# Editing a nanobody against MEMO1

The surface of MEMO1 that this nanobody covers combines several helices with neighbouring strands and loops, and it offers a mix of hydrophobic, polar and charged side chains.

Target sequence: MQRFSKFLLLPCSYPIKIVPILVGGLSSENEAMYGKLLAKYMDDPRNFFSVSSDFCHWGFRFNYMHYDKIHGPVHKSIEALDRMGMDIIQTGDPDSFKCYLDQFGNTICGRHPISVFLHMLRTCSTNISIGFVRYEQSSQCKTTKDSSVSYASAVAKVDGGKMRHVAS

Starting nanobody: EVQLVESGGGLVQAGGSLRLSCAASGFTFSDHMLYWYRQAPGKEREWVAAIDDEDIAMYADSVKGRFTISRDNSKNTVYLQMNSLKPEDTAVYYCNVLLHRDDGFRSRYWGQGTQVTVSS

Modelled complex:
Amino acid sequence: MQRFSKFLLLPCSYPIKIVPILVGGLSSENEAMYGKLLAKYMDDPRNFFSVSSDFCHWGFRFNYMHYDKIHGPVHKSIEALDRMGMDIIQTGDPDSFKCYLDQFGNTICGRHPISVFLHMLRTCSTNISIGFVRYEQSSQCKTTKDSSVSYASAVAKVDGGKMRHVAS
Amino acid sequence: EVQLVESGGGLVQAGGSLRLSCAASGFTFSDHMLYWYRQAPGKEREWVAAIDDEDIAMYADSVKGRFTISRDNSKNTVYLQMNSLKPEDTAVYYCNVLLHRDDGFRSRYWGQGTQVTVSS
Repeated sequence: MQRFSKFLLLPCSYPIKIVPILVGGLSSENEAMYGKLLAKYMDDPRNFFSVSSDFCHWGFRFNYMHYDKIHGPVHKSIEALDRMGMDIIQTGDPDSFKCYLDQFGNTICGRHPISVFLHMLRTCSTNISIGFVRYEQSSQCKTTKDSSVSYASAVAKVDGGKMRHVAS
Repeated sequence: EVQLVESGGGLVQAGGSLRLSCAASGFTFSDHMLYWYRQAPGKEREWVAAIDDEDIAMYADSVKGRFTISRDNSKNTVYLQMNSLKPEDTAVYYCNVLLHRDDGFRSRYWGQGTQVTVSS
């Protein structure tokens, strides 16, 4: 069962409204459409977006056992696969992310909400950078009898004052 | 200082070929993914191809089967072989790298670009 993206609310000193958005299975066309529709909210500084996702679900029970032996043990191959995806997400390009998923089939539960978010970044007028701040695996897989789930968290922020309309 | 310098662009007839090069310096080239982007007049910059540090390549649908990305770590250079060129491939082509910062974010570096013009 795929997991949908979640929005996390951080406490603040003024009224906050939460808009929960559950993202089901989407075509690439619909991901682009929803990204365009939501992009205007990204340009409003009163809005905050938080997206978390599981990354690789590895093992026989997940029907996914990608392994490139050049990395040595299985868990290192899983990490390399996940970090390639994270690098691609940090480019902000939804097309390269789609190609990565098509080519490697990584079992990322939040693939659809991530794609919607990348389309929002492509459409919005604000220059936003993405940084991954955490990566973990539930266990270190070593053999085909093992399984794990990878976790990653990213934050997006307005890219520094250098590009900026800091004064605007 | 990080530098990326593209070369090899030019004017070519439809159906022709060009090979672009991007010479890199100022970082450990062999450790990073390299990207090619392009920007046609009046359009947004778009991703074309990527190659990781293990020579695994990815391509945008519009160029699959026609373009080949490769790298030579001994020369700190990434290449884009462009075959069967079409007028819609006319653009400025840029190479790009993301480098790690101390704060967990990446800094994105671009070359100055090289013009490719495909005439019908």

All structures and binding outcomes here are computed by a model, not measured. Residues are numbered sequentially along each chain, not by an antibody scheme. Each variant edits the nanobody and is compared with the reference, the best design so far.

## 1. R108N

In CDR3, R108 lies against target T91 and hydrogen-bonds to its backbone. Does R108N strengthen, weaken or preserve binding?

Prediction: Preserves it, by this estimate. N108 has no lasting target contact, suggesting that the arginine is dispensable. The starting design remains the reference.

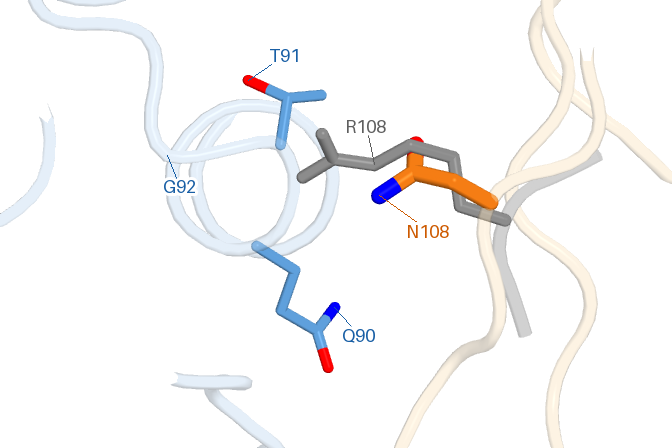
R108N beside target Q90, T91 and G92, with the old side chain gray, the new one orange and target residues blue. Dashes in these pictures mark polar contacts in a single prediction; the text counts only contacts that most of the models share.

## 2. F105R

F105 in CDR3 rests on target strand residues S129, I130, G131, V155 and K157. How does F105R change binding?

Prediction: It erodes binding severely. The model cannot place the nanobody reliably. A positive charge probably suits neither the hydrophobic side chains nor the lysine in this patch.

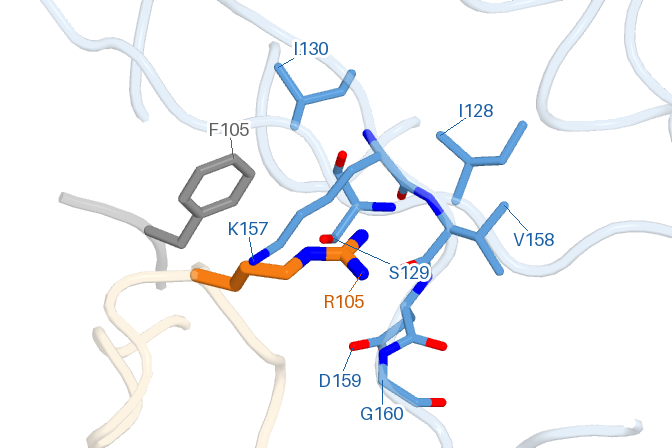
F105R overlaid on the reference pose, near target S129, I130 and K157.

## 3. R106D

R106 in CDR3 forms a salt bridge with D87 on a target helix. Is R106D likely to harm binding?

Prediction: Yes, likely very harmful. No convincing complex emerges, plausibly because an attraction gives way to repulsion between two acids.

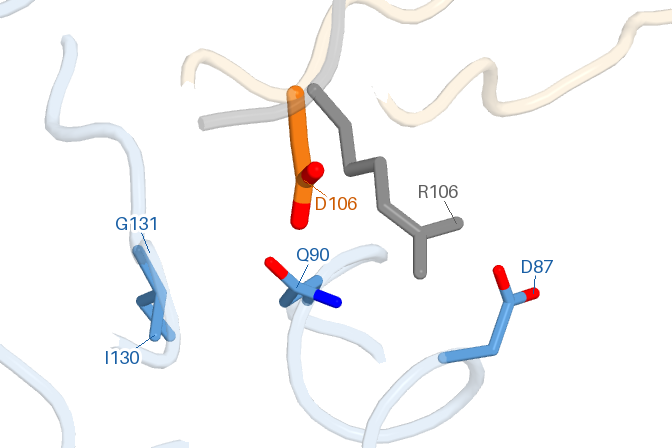
R106D overlaid on the reference pose, near target D87 and Q90.

## 4. M33V

M33 in CDR1 nestles against target M84, D87 and I88. Does M33V reduce the expected affinity?

Prediction: Yes, sharply. The binding pose becomes uncertain. Short, branched valine probably cannot follow the helix surface as flexible methionine does.

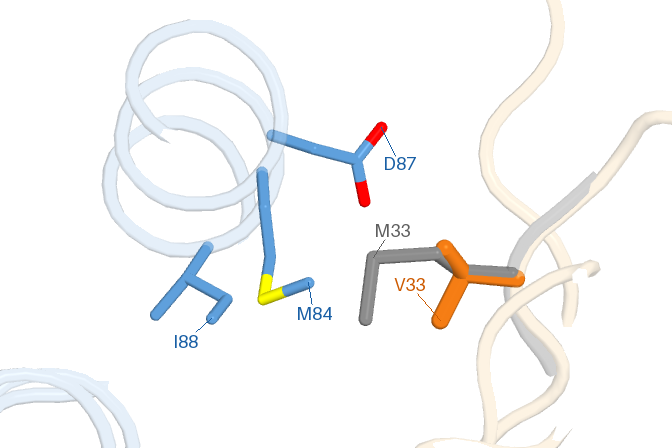
M33V overlaid on the reference pose, near target M84, D87 and I88.

## 5. F105Y

The nanobody's F105 covers the target strands around I130 and V155. Does F105Y strengthen, weaken or preserve binding?

Prediction: Weakens it greatly, by this estimate. One added hydroxyl leaves the model without a reliable pose. Together with F105R, this suggests a snug site that resists extra length or polarity.

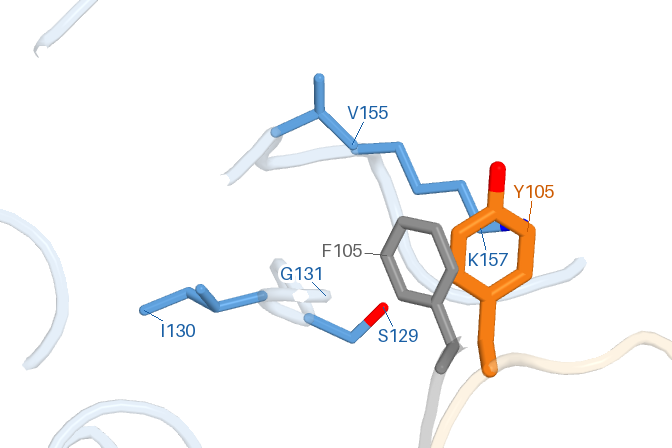
F105Y overlaid on the reference pose, near target I130, V155 and K157.

## 6. L98Y

L98 in CDR3 touches target Q90 and T91. What does L98Y do to binding?

Prediction: It erodes binding badly. No dependable arrangement appears, perhaps because the larger, rigid ring crowds the helix.

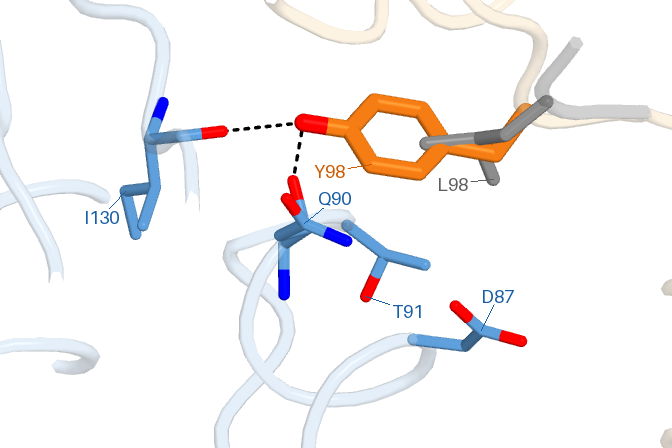
L98Y with target D87, Q90, T91 and I130.

## 7. M58L

M58 in CDR2 sits among target I88, C99, Y100 and F104. Is M58L likely to harm binding?

Prediction: No, likely beneficial. L58 keeps target I88, Y100 and F104, loses C99, and adds M84 and Q103. Leucine may fit this largely hydrophobic patch better while giving up less flexibility. This variant becomes the reference.

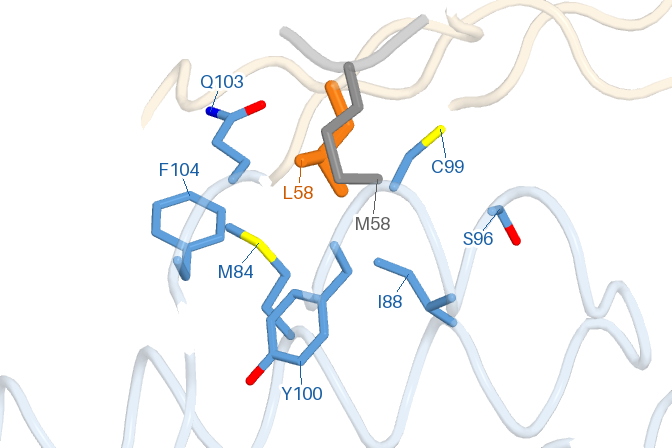
M58L among target M84, I88, C99, Y100, Q103 and F104.

## 8. G104Y

G104 in CDR3 only grazes target Q90, G131 and F132. Does G104Y reduce the expected affinity?

Prediction: Yes, by a wide margin. Y104 meets target V133 instead. Glycine's small size and backbone freedom may be what lets the loop lie close to the strand.

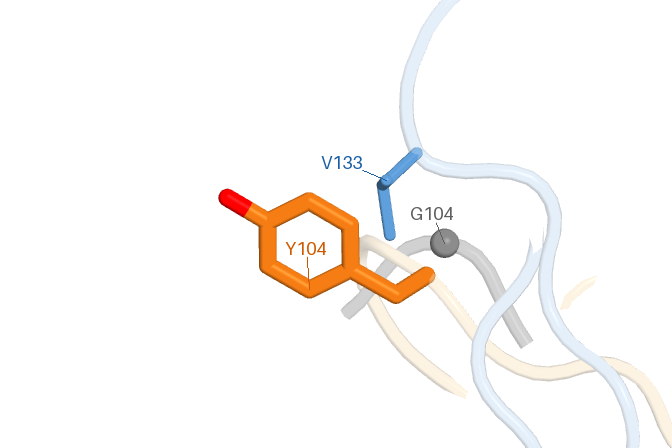
G104Y beside target V133.

## 9. E54S

E54 in CDR2 leans on target H71 and hydrogen-bonds to it. Does E54S strengthen, weaken or preserve binding?

Prediction: Strengthens it, by this estimate. S54 hardly reaches H71, so the contacts do not explain the gain. Holding an acid at the interface may cost more than its hydrogen bond returns. The reference is now M58L+E54S.

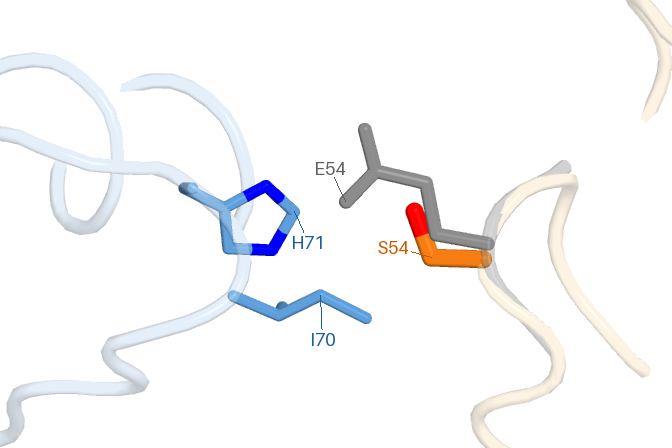
E54S beside target I70 and H71.

## 10. S54R

The nanobody's S54 just brushes target H71. How does S54R change binding?

Prediction: It leaves binding about as it is. R54 lies against H71, but that contact apparently brings no net benefit. Serine stays.

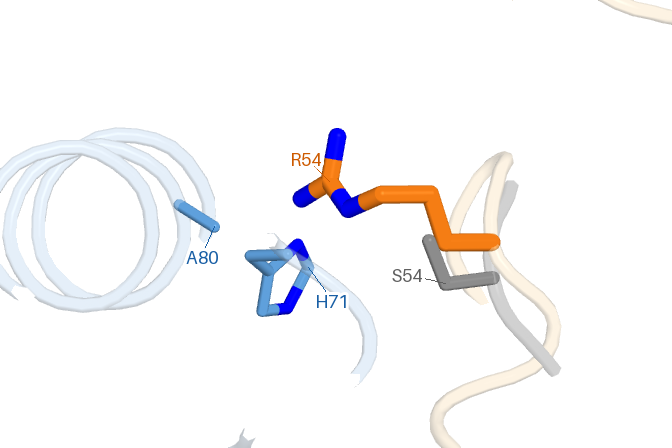
S54R with target H71 and A80.

## 11. R106W

The nanobody's R106 pairs with the negative charge of target D87. Is R106W likely to harm binding?

Prediction: Yes, likely very harmful. W106 rests on target Q90, and the salt bridge is gone. Aromatic bulk seems a poor substitute for the charge pair.

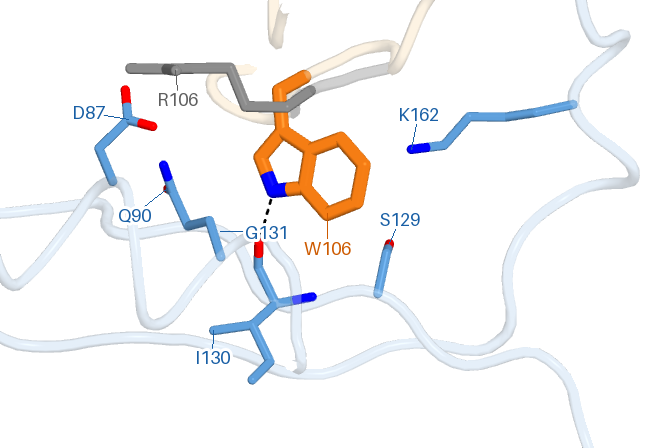
R106W near target D87, Q90 and I130.

## 12. M33W

In the current reference, M33 contacts target M84 and I88. Does M33W reduce the expected affinity?

Prediction: Yes, drastically. The model finds no trustworthy placement. With both smaller valine and larger tryptophan faring badly, shape appears to matter here beyond hydrophobicity.

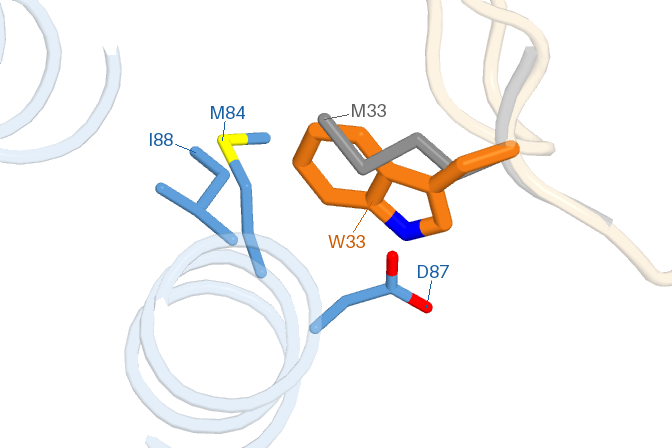
M33W overlaid on the reference pose, near target M84, D87 and I88.

## 13. R108Q

The nanobody's R108 touches target T91, hydrogen-bonds to its backbone and now also forms a salt bridge with target D93. Does R108Q strengthen, weaken or preserve binding?

Prediction: Strengthens it, by this estimate. Q108 has no persistent target contact, but the interface shifts. The nanobody's G104 backbone gains hydrogen bonds to target Q90 and the backbone of target F132, and its R106 gains one to Q90. Meanwhile, nanobody Y37 loses its hydrogen bond to target D93, and nanobody D103 its salt bridge with target K157.

Releasing the arginine may let CDR3 settle against the strand. That cannot be the whole explanation, since R108N also released it and was neutral, though in an earlier reference. The reference becomes M58L+E54S+R108Q.

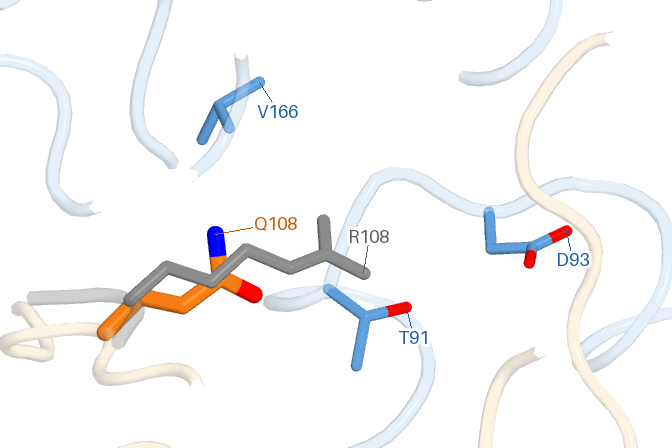
R108Q with target T91, D93 and V166.

## 14. R106Y

The nanobody's R106 now bridges to target D87 while touching and hydrogen-bonding to target Q90. What does R106Y do to binding?

Prediction: It erodes binding. Y106 keeps only the packing against Q90. Nanobody G104 loses both backbone hydrogen bonds, although nanobody D103 regains target K157. The arginine probably helps position the loop as well as supplying charge.

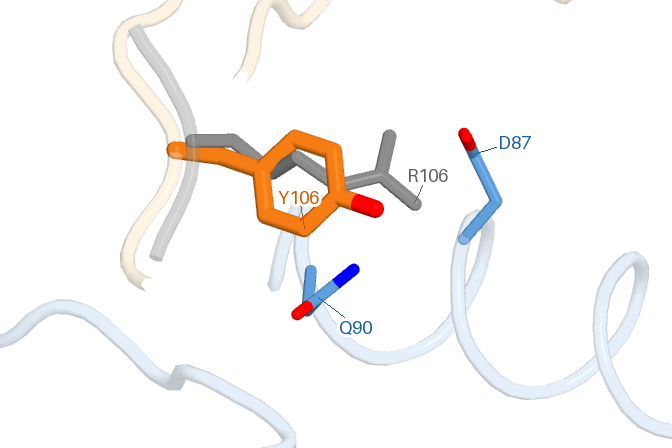
R106Y beside target D87 and Q90.

## 15. S54G

S54 in CDR2 skims target I70 and H71. Is S54G likely to harm binding?

Prediction: No, likely neutral. G54 retains only a faint contact with I70. Serine, arginine and glycine fare alike, suggesting that the earlier gain comes from removing glutamate. Serine is kept.

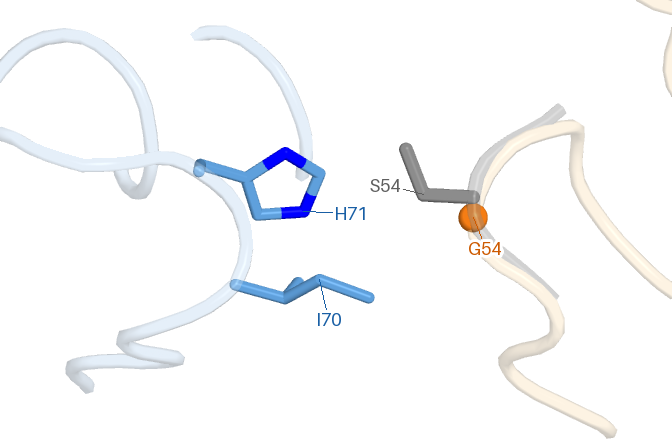
S54G beside target I70 and H71.

## 16. Y109E

Y109 in CDR3 makes a glancing contact with R164 in a target loop. Does Y109E reduce the expected affinity?

Prediction: No, it stays about the same. E109 forms no stable contact despite the arginine's opposite charge, so this position seems peripheral. The reference is unchanged.

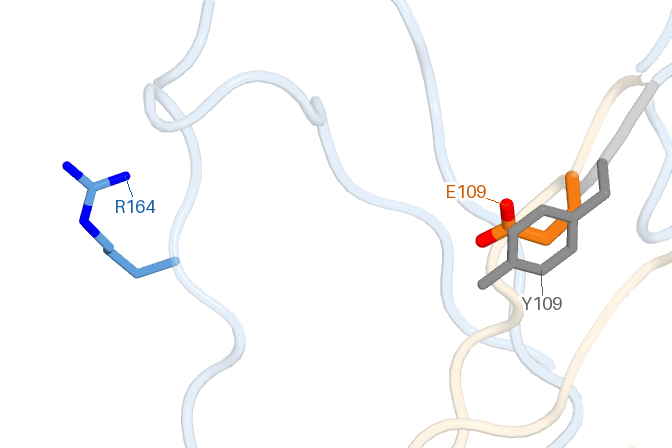
Y109E with target R164.

## 17. I56T

I56 in CDR2 lies against target M84 and F104. Does I56T strengthen, weaken or preserve binding?

Prediction: Preserves it, by this estimate. T56 touches the same pair, probably because threonine branches much as isoleucine does. The edit is not carried forward.

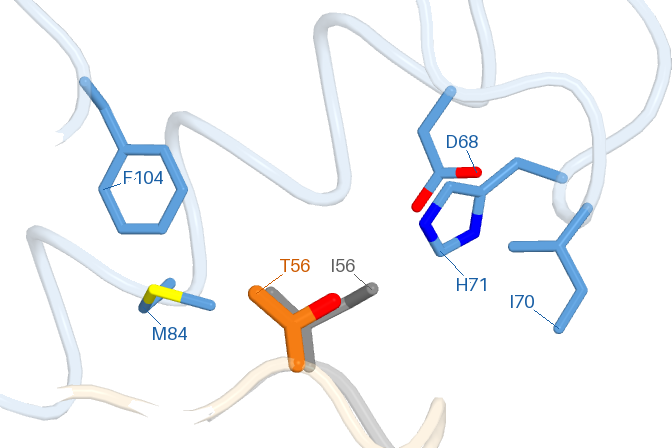
I56T near target H71, M84 and F104.

## 18. Y59W

Y59 in CDR2 scarcely reaches target C99. How does Y59W change binding?

Prediction: It leaves binding much as it is. W59 brushes target C99 and Q103, while nanobody F105 loses contact with target V155. The larger ring seems too marginal to help, and the reference stands.

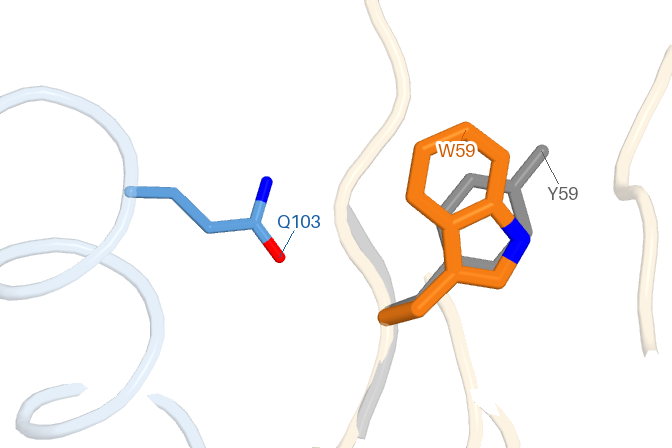
Y59W beside target Q103.

## The resulting design

The best design is M58L+E54S+R108Q. It is predicted to bind far better than the starting nanobody, and its interface is modelled with confidence.

Final sequence: EVQLVESGGGLVQAGGSLRLSCAASGFTFSDHMLYWYRQAPGKEREWVAAIDDSDIALYADSVKGRFTISRDNSKNTVYLQMNSLKPEDTAVYYCNVLLHRDDGFRSQYWGQGTQVTVSS

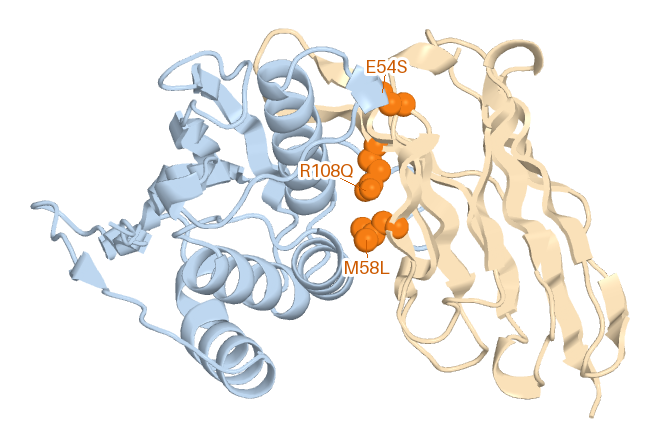
The final complex, with MEMO1 pale blue, the nanobody pale orange and the side chains of M58L+E54S+R108Q as orange spheres.

## What does MEMO1 want from a binder?

On the target's helices, the predictions favor closely fitted aliphatic side chains: the binder's flexible M33 against M84 and I88, its L58 against Y100 and Q103, and its L98 against Q90 and T91. They also favor arginine at binder position 106, which pairs with target D87 and hydrogen-bonds to target Q90.

On the strands, they favor the binder's plain phenyl ring at 105, over target I130 and V155, and glycine at 104, whose backbone bonds to target F132. Binder positions 56, 59 and 109 tolerate the edits tried. Glutamine is preferred to arginine at 108, even though it makes no lasting contact itself.

The predictions argue against giving the binder glutamate at 54, tyrosine at 98 or 104, valine or tryptophan at 33, a polar or charged tip at 105, or an acidic or aromatic side chain at 106.